Client: The surface my nanobody covers is a stretch of helices and neighboring loops on reactive intermediate/imine deaminase.

The target sequence is: MITPVTTDKAPKAIGPYSQAARAENFLFISGQISIDPSTNELQLFSGNATEQAKLVLKNLGAILASEKLTPNHVVKTTIFLKSMNDFAAINDVYANFFGTHKPARATVEVARLPKDVAVEIEAIACYT

The starting binder is: EVQLVESGGGLVQAGGSLRLSCVASGITIEGDILAWYRQPPGNERDWVATINDDDPFYADSVKGRFTVSRDNAKNTLYLQMNSLEPEDTATYYCWDFDHFIWGQGTLVTVSS

This is the structural model for those sequences.
């Protein structure tokens, strides 16, 4: 059974996707970008990758909490960067969010991200 | 200055109770997703409880013994800890998911 997941505390889906999907004991979380869920407006923070990443991780955290999950339930992340020059700053924000928990991770530089954001993060979490 | 400050920790005998507080300043916690974590001596920080609006959920190890609650008027998150056990000994931290900030921690020691 595949169950779509939605919460008002994360950005609304604006296309043919769900905020996340539960399949078996896993939650597959759509890539998050720096959209303010209260206004559903993009927040570029003048291109500041650190500020974008905080909002990205806030959105990811809200989806987790709607399913009674925490950052400690995340098993895999993928970080998409516009520029690898932002890696150190993104890594600091990421480490703050996950604390001592260390999901499996990939980080890649991409040619282009949606809405010209600096960072997008997707995640897979495991129930229990 | 934006900060979360925990209090209410201390030494307690097994079977006892403590109530922790996490007071926010410089931000408003209403509408935020808030959590308690703990770090036992020499161990990683473990999740304890989360409250999403007025909907709490708990780690299995504390279910039935701990209660998380919030008072938006006092800008405060609470953790009521009952039936404490020595394995509950840890530094307890509050976390605000919306403002991306940790508290500084309060030490709880449960002696047998």
């Amino acid at each position: 059974m595949i169950t779509p997941v939605t919460t008002d505390k994360a950005p609304k889906a604006i296309g043919p996707y769900s905020q996340a999907a539960r399949a078996e004991n896993f939650l597959f979380i759509s890539g998050q970008i720096s959209i303010d869920p209260s206004t559903n407006e993009l927040q570029l923070f003048s291109g500041n990758a650190t500020e974008q990443a905080k909002l990205v991780l806030k959105n990811l955290g809200a989806i987790l909490a709607s399913e009674k999950l925490t950052p400690n339930h995340v098993v895999k992340t993928t970080i998409f960067l516009k520029s690898m020059n932002d890696f150190a700053a993104i890594n600091d924000v990421y480490a703050n969010f996950f604390g001592t928990h260390k999901p499996a991770r990939a980080t890649v530089e991409v040619a282009r991200l949606p809405k010209d954001v600096a960072v997008e993060i997707e995640a897979i979490a495991c129930y229990t | 200055e934006v900060q979360l400050v925990e209090s209410g920790g201390g030494l307690v005998q097994a079977g006892g109770s403590l109530r922790l507080s996490c007071v926010a300043s410089g931000i408003t916690i209403e509408g935020d997703i808030l959590a308690w974590y703990r770090q036992p001596p020499g161990n990683e920080r473990d999740w304890v409880a989360t409250i999403n609006d007025d909907d709490p959920f708990y780690a299995d190890s504390v279910k039935g013994r701990f209660t998380v609650s919030r008072d938006n008027a006092k800008n405060t998150l609470y953790l009521q800890m009952n039936s404490l056990e020595p394995e509950d000994t840890a530094t307890y931290y509050c976390w605000d998911f919306d403002h991306f900030i940790w508290g500084q921690g309060t030490l709880v020691t449960v002696s047998s």

Consultant: That surface mixes lysines with nonpolar patches, and the binder meets it with all three CDR loops and some framework. Every structure and outcome we discuss comes from a predictive model, not from measurement. Residues are numbered sequentially along each chain, without an antibody numbering scheme. Each variant is compared with the template, meaning the best design so far.

Client: The binder's Asp53, in CDR2, forms a salt bridge with target Lys9. Does Asp53Arg sacrifice binding strength?

Consultant: No, predicted strength is preserved, and the template stays. The arginine bridges to target Asp8 and lies against Lys9, while binder Asp98 gains a salt bridge to Lys9. These gains may offset having two positive charges close together.

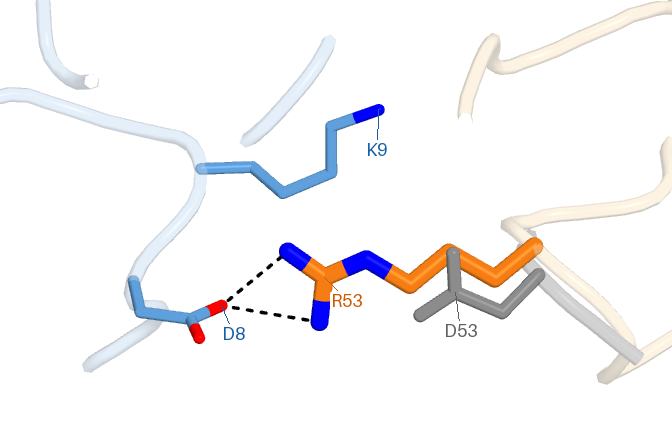
Asp53Arg beside target Asp8 and Lys9, with the old side chain gray, the new one orange and target residues blue. Here and below, any dashes link polar atoms that lie close in one sampled model; a bond that most other predictions lack is treated as absent in the text.

Client: Asp53Phe replaces that same partner of target Lys9. Tell me plainly whether it helps or harms binding.

Consultant: It harms predicted binding badly. The binder has no reliable placement, so there are no new contacts to read. Possibly a nonpolar ring is a poor neighbor for the target's charged Asp8 and Lys9.

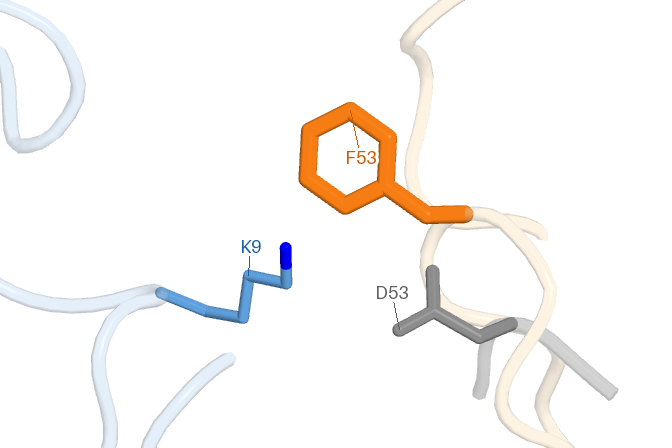
Asp53Phe shown with target Lys9.

Client: In CDR3, binder Phe97 rests against target Gly61, Pro71 and the target's own Phe97. Binder Phe100 touches target Lys54, Leu57, Val93, Asn96 and Phe97. Is binding better after Phe97Tyr with Phe100Leu, or not?

Consultant: Better, yes, in the prediction, and this becomes the template. Tyr97 keeps target Gly61 and Pro71. Leu100 touches target Lys54 and Phe97 and makes a backbone hydrogen bond to Asn96, while binder Glu44 gains a hydrogen bond to target Thr100. The loop may fit more comfortably, but this pair alone cannot show which mutation is responsible.

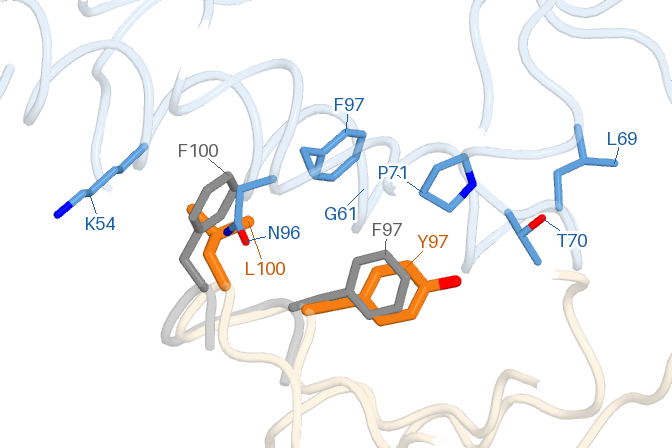
Phe97Tyr and Phe100Leu among target residues including Lys54, Gly61, Pro71, Asn96 and Phe97.

Client: Also in CDR3, Trp95 leans on target Phe97, and Asp98 forms a salt bridge with target Lys58. Can I order Trp95Tyr with Asp98Gln without worrying about losing binding?

Consultant: No, binding is expected to drop sharply. Tyr95 only grazes target Asn96 and Phe97, and Gln98 touches Lys58 without pairing charges. Binder Glu44 and Arg45 also lose contacts with target Thr100. The smaller ring, the missing charge or both could be to blame.

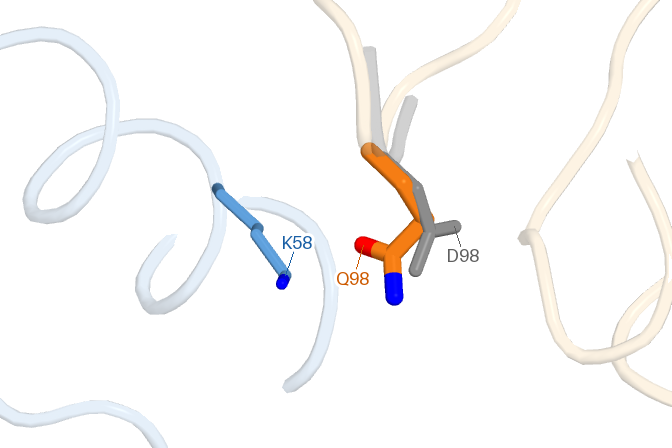
Asp98Gln next to target Lys58.

Client: Binder Asp98 pairs with target Lys58, and binder Leu100 touches target Lys54 and Phe97. Could you say whether the binder attaches better after Asp98Lys with Leu100Phe?

Consultant: No, it is predicted to attach far less well. Lys98 still touches target Lys58, but the salt bridge is gone, while Phe100 regains its broad set of contacts. Setting one lysine against another is plausibly costly, though the phenylalanine may contribute too.

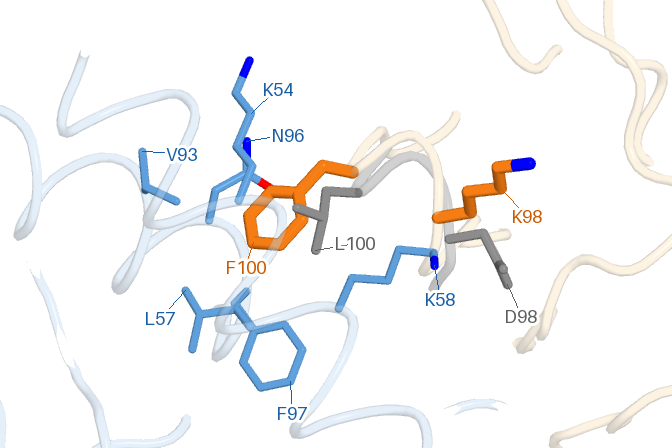
Asp98Lys and Leu100Phe with target Lys54, Leu57, Lys58, Val93, Asn96 and Phe97.

Client: Phe57, in CDR2, lies against target Lys68 and Leu69. Does Phe57Leu sacrifice binding strength?

Consultant: Yes, a great deal of predicted strength is lost, and no dependable bound arrangement emerges. Leucine is also hydrophobic, so this target loop may need the reach or flat face of a ring.

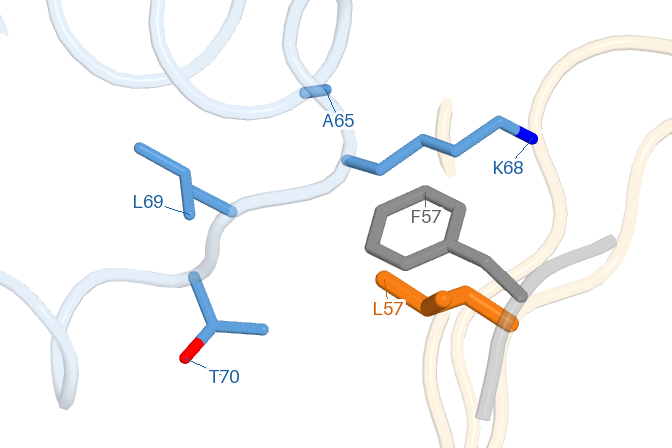
Phe57Leu near target Ala65, Lys68, Leu69 and Thr70.

Client: Thr50, also in CDR2, only brushes target Thr70. Tell me plainly whether Thr50Pro helps or harms.

Consultant: It helps predicted binding, and Pro50 joins the template. The proline itself still makes little contact with Thr70. However, binder Phe57 now reaches that threonine, and binder Asp46 gains a hydrogen bond to target Asn72. Proline restricts the backbone, so it may work by positioning its neighbors.

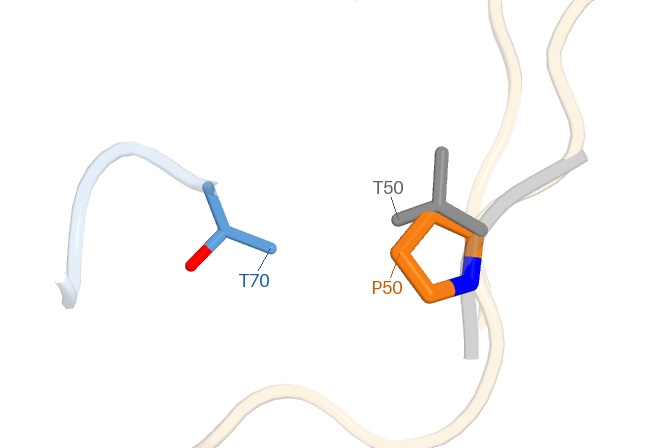
Thr50Pro beside target Thr70.

Client: Binder Phe57 now covers target Lys68, Leu69 and Thr70, and binder Asp98 still pairs with target Lys58. Is binding better after Phe57Asp with Asp98Gln, or not?

Consultant: It's not. Predicted binding is far worse, with no trustworthy placement of the binder. The variant removes an aromatic contact and a salt bridge together, and their costs cannot be separated.

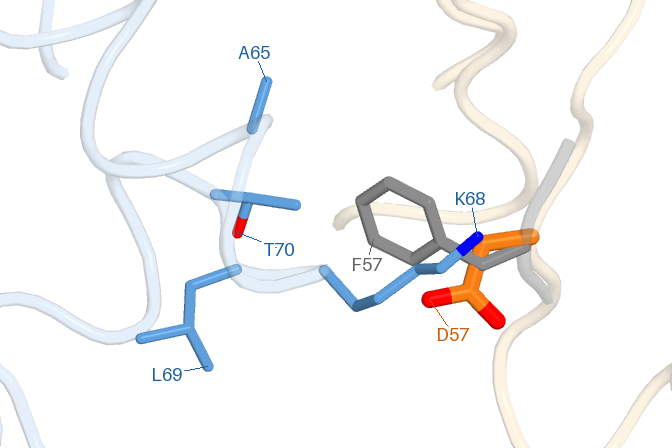
Phe57Asp, laid onto the earlier design's pose, with target Ala65, Lys68, Leu69 and Thr70.

Client: Gly31 in CDR1 hydrogen-bonds through its backbone to target Lys9, and Asp55 in CDR2 forms a salt bridge with target Lys68. Can I order Gly31Leu with Asp55Ser without losing binding?

Consultant: Yes, binding is expected to hold steady, though neither mutation enters the template. Leu31 skims target Lys9, Ser55 has no lasting contact, and binder Arg45 settles against target Thr100. The two lost interactions may be worth little, as is common where water competes for polar groups.

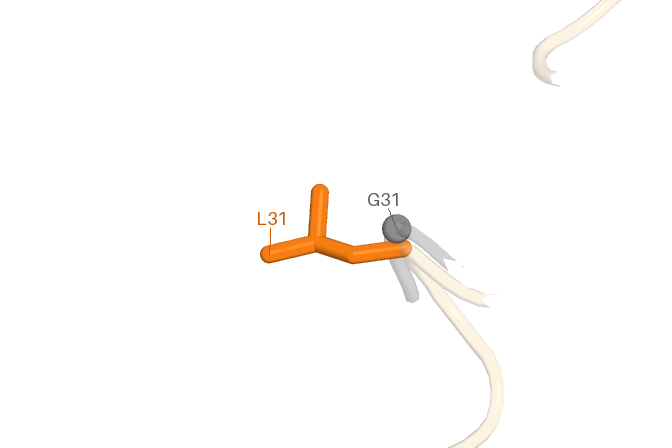
Gly31Leu, with no target residue close enough to be drawn.

Client: Asn52 in CDR2 hydrogen-bonds to target Lys9, and binder Leu100 sits against target Lys54 and Phe97. Could you say whether the binder attaches better after Asn52Leu with Leu100Phe?

Consultant: No, as modelled it attaches much less well. Leu52 touches target Lys9 and Ser66 without the hydrogen bond. Phe100 spreads onto target Leu57 and Val93, while binder Trp95 loses contact with target Phe97. Either the lost polar bond or crowding in CDR3 could explain it.

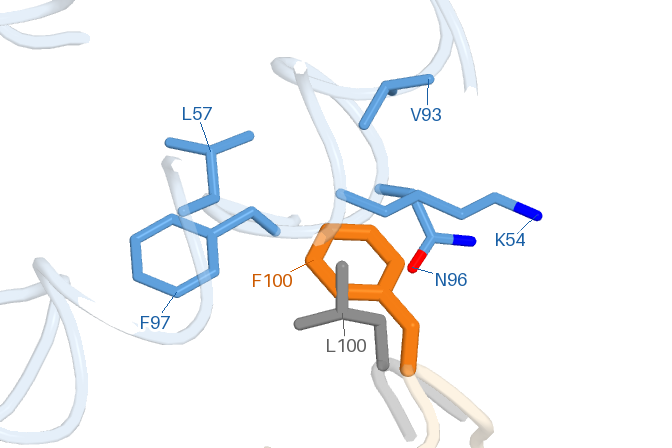
Leu100Phe among target Lys54, Leu57, Val93, Asn96 and Phe97.

Client: Besides touching target Lys54 and Phe97, binder Leu100 makes a backbone hydrogen bond to target Asn96. Does Leu100Ser sacrifice binding strength?

Consultant: Yes, computed strength falls steeply. Serine keeps the backbone bond but loses both packing contacts. That suggests the bond is not enough, and this site needs a nonpolar side chain to cover it.

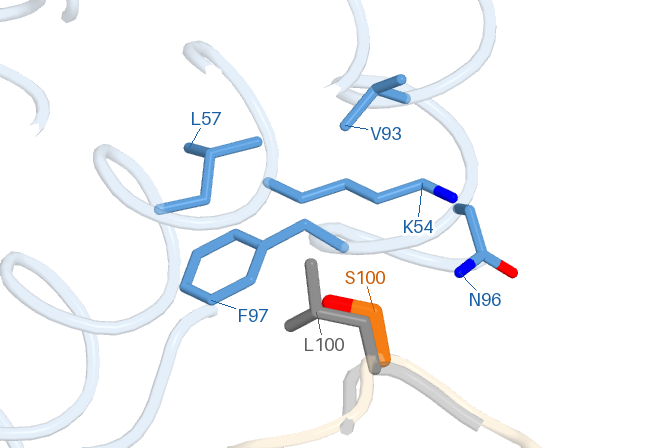
Leu100Ser facing target Lys54, Leu57, Val93, Asn96 and Phe97.

Client: Binder Phe57 lies along target Lys68 to Thr70, and binder Tyr97 touches target Gly61 and Pro71. Tell me plainly whether Phe57Leu with Tyr97Trp helps or harms.

Consultant: It harms predicted binding severely, leaving the binder's position uncertain. Phe57Leu does similar damage alone on an earlier template, so this says little about the tryptophan except that it offers no rescue.

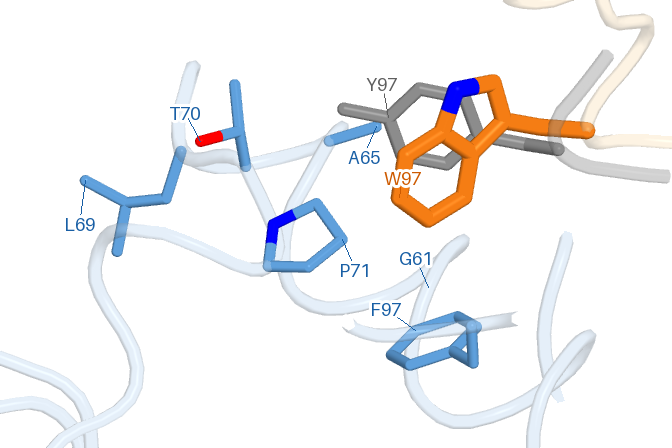
Tyr97Trp with target Gly61, Ala65, Leu69, Thr70, Pro71 and Phe97.

Client: Binder Asp53 and Asp98 form salt bridges with target Lys9 and Lys58, respectively. Is binding better after Asp53Asn with Asp98Glu, or not?

Consultant: No, it's predicted to be worse. Asn53 makes a hydrogen bond to Lys9 in place of the salt bridge, and Glu98 keeps the bridge to Lys58. The cost could come from the neutral amide at 53 or the longer side chain at 98.

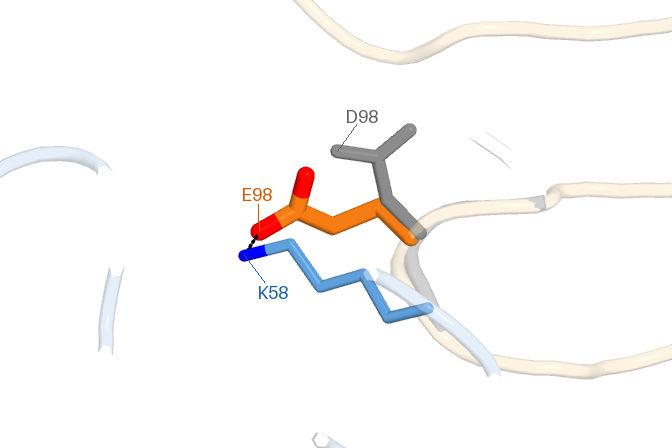
Asp98Glu next to target Lys58.

Client: Binder Asp55 pairs with target Lys68. Can I order Asp55Ser alone without worrying about binding?

Consultant: Yes, predicted binding holds about steady, and the template keeps its aspartate. Serine makes no stable contact with the target, so this particular salt bridge appears dispensable.

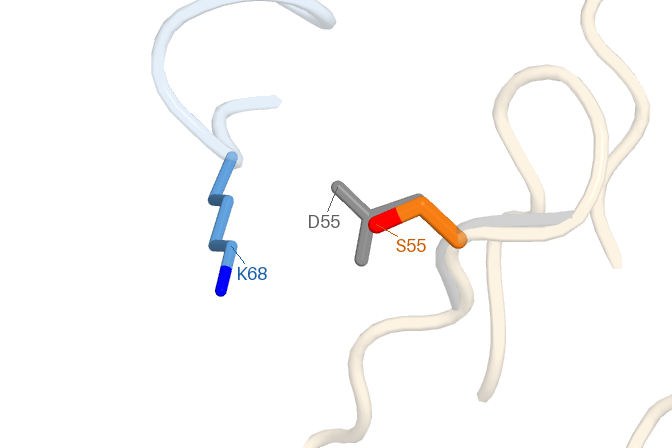
Asp55Ser shown with target Lys68.

Client: Back to binder Leu100, against target Lys54 and Phe97. Could you say whether the binder attaches better after Leu100Phe by itself?

Consultant: No, it is predicted to attach far less well. The ring adds contacts with target Leu57, Lys58 and Val93, yet binder Arg45 loses its backbone hydrogen bond to target Asn72. The extra bulk may shift how the binder sits. With the mutation isolated, leucine is clearly preferred on this template, even though phenylalanine touches more of the target.

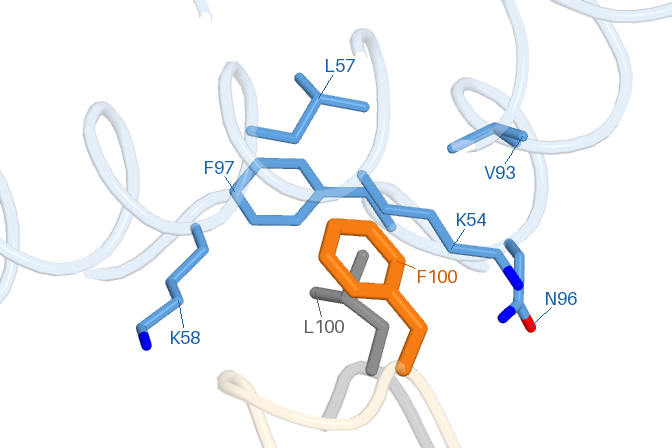
Leu100Phe amid target Lys54, Leu57, Lys58, Val93, Asn96 and Phe97.

Client: Ile33, in CDR1, nestles against target Lys9, Ala62 and Ala65. Does Ile33Lys sacrifice binding strength?

Consultant: Yes, the predicted loss is large. Of those partners, Lys33 keeps only Ala62, and binder Gly31 and Asn52 both lose their hydrogen bonds to target Lys9. A positive charge probably suits neither the nonpolar alanines nor the nearby lysine.

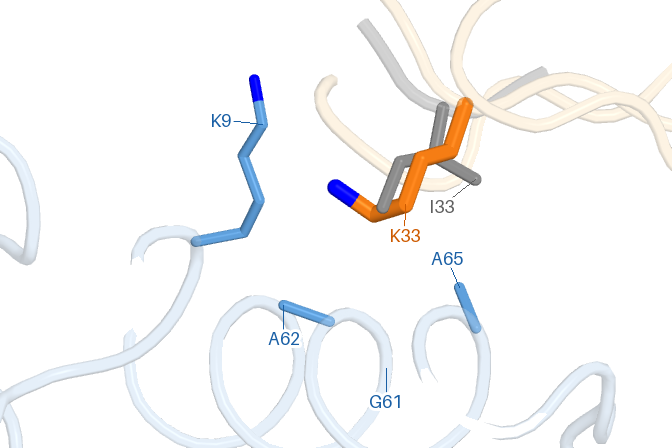
Ile33Lys near target Lys9, Gly61, Ala62 and Ala65.

Client: Phe57Val replaces the binder's ring over target Lys68, Leu69 and Thr70. Plainly, does it help or harm?

Consultant: It harms modelled binding greatly. Valine reaches only Lys68, and binder Asp98 loses its salt bridge with target Lys58. As with leucine, a smaller aliphatic side chain seems unable to span this loop.

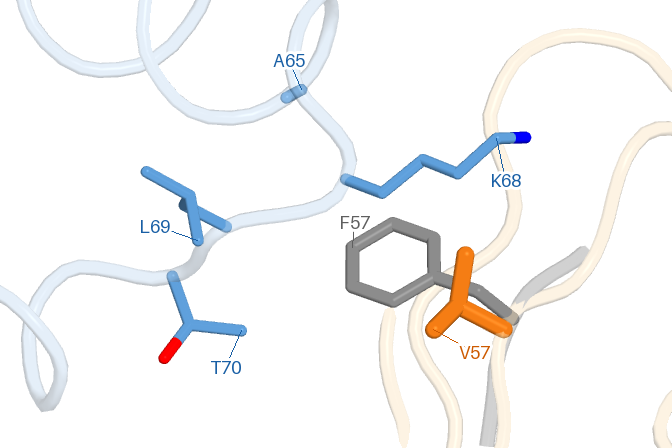
Phe57Val beside target Ala65, Lys68, Leu69 and Thr70.

Client: Take binder Ile33 again, on target Lys9, Ala62 and Ala65. Is binding better after Ile33Arg, or not?

Consultant: It's not. The prediction is worse. Arginine touches target Gly61 and Ala62 and hydrogen-bonds to the backbone of Lys58 and Gly61. Those bonds may partly compensate, but binder Gly31 and Asn52 again let go of target Lys9, which fits a positive charge being unwelcome here.

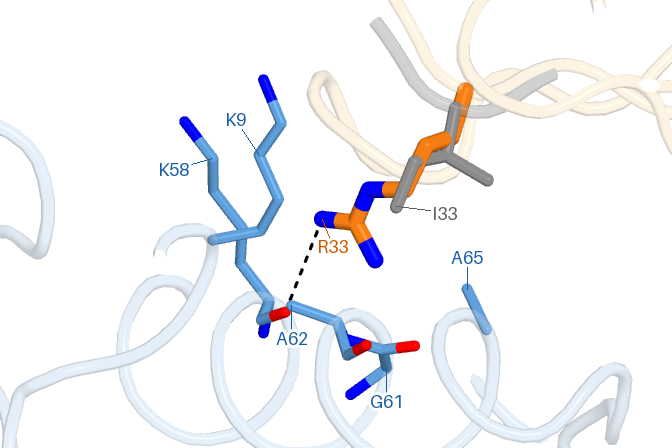
Ile33Arg with target Lys9, Lys58, Gly61, Ala62 and Ala65.

Client: Binder Tyr97 rests on target Gly61 and Pro71. Can I order Tyr97Thr without worrying about losing binding?

Consultant: Yes, binding is expected to improve, and this becomes the template. Thr97 keeps only Gly61, while binder Leu100 gains contact with target Leu57 and Lys58. A smaller side chain may let CDR3 settle closer to that helix.

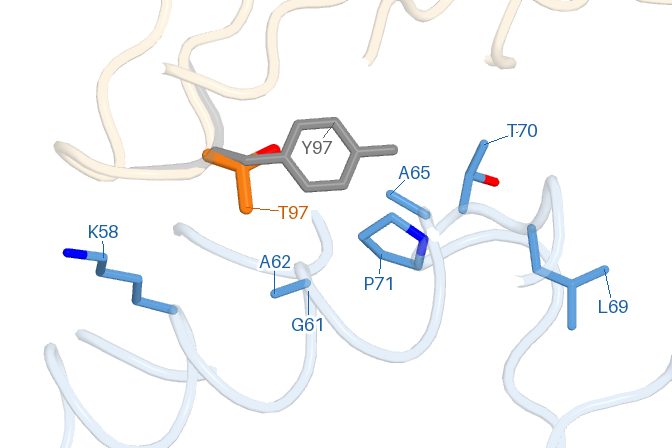
Tyr97Thr among target residues including Lys58, Gly61, Ala62 and Pro71.

Client: Which design is best overall?

Consultant: The one carrying Thr50Pro, Phe97Thr and Phe100Leu relative to the start. It is predicted to bind far better than the starting binder, with a confidently modelled interface.

Its sequence is: EVQLVESGGGLVQAGGSLRLSCVASGITIEGDILAWYRQPPGNERDWVAPINDDDPFYADSVKGRFTVSRDNAKNTLYLQMNSLEPEDTATYYCWDTDHLIWGQGTLVTVSS

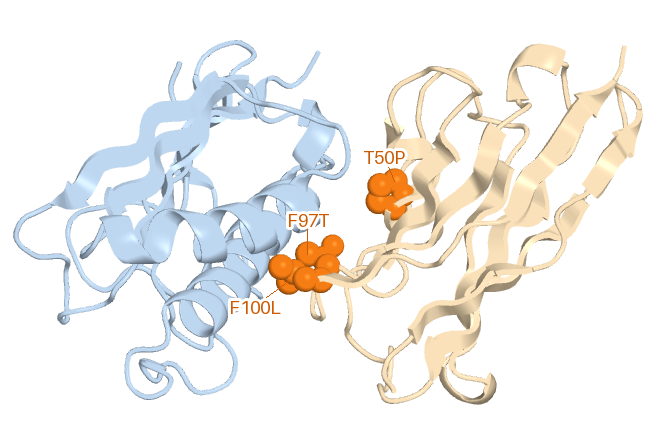
The whole final complex, with the target pale blue, the binder pale orange and side chains that differ from the start as orange spheres.

Client: What does this target want from a binder?

Consultant: The predictions favor nonpolar side chains of the right size at three binder positions. Phe57 spreads its ring over target Lys68 to Thr70, Ile33 covers target Ala62 and Ala65, and Leu100 fits against target Leu57 and Lys58. They also favor proline at binder position 50 and a compact threonine at 97, both of which seem to help other residues make contact.

Around these, the favored design keeps binder Trp95 on target Phe97, binder Asp98 paired with target Lys58, and binder Asn52 bonded to target Lys9, although the evidence for each comes only from paired mutations. Salt bridges are not equally valuable: binder Asp55 can give way to serine, and Asp53 to arginine, with little predicted change.

On the binder, the predictions argue against a positive charge at 33, phenylalanine at 53 and any loss of the ring at 57. At 100 they disfavor both a small polar serine and a bulky phenylalanine, so fit appears to matter more than how much of the target a side chain touches.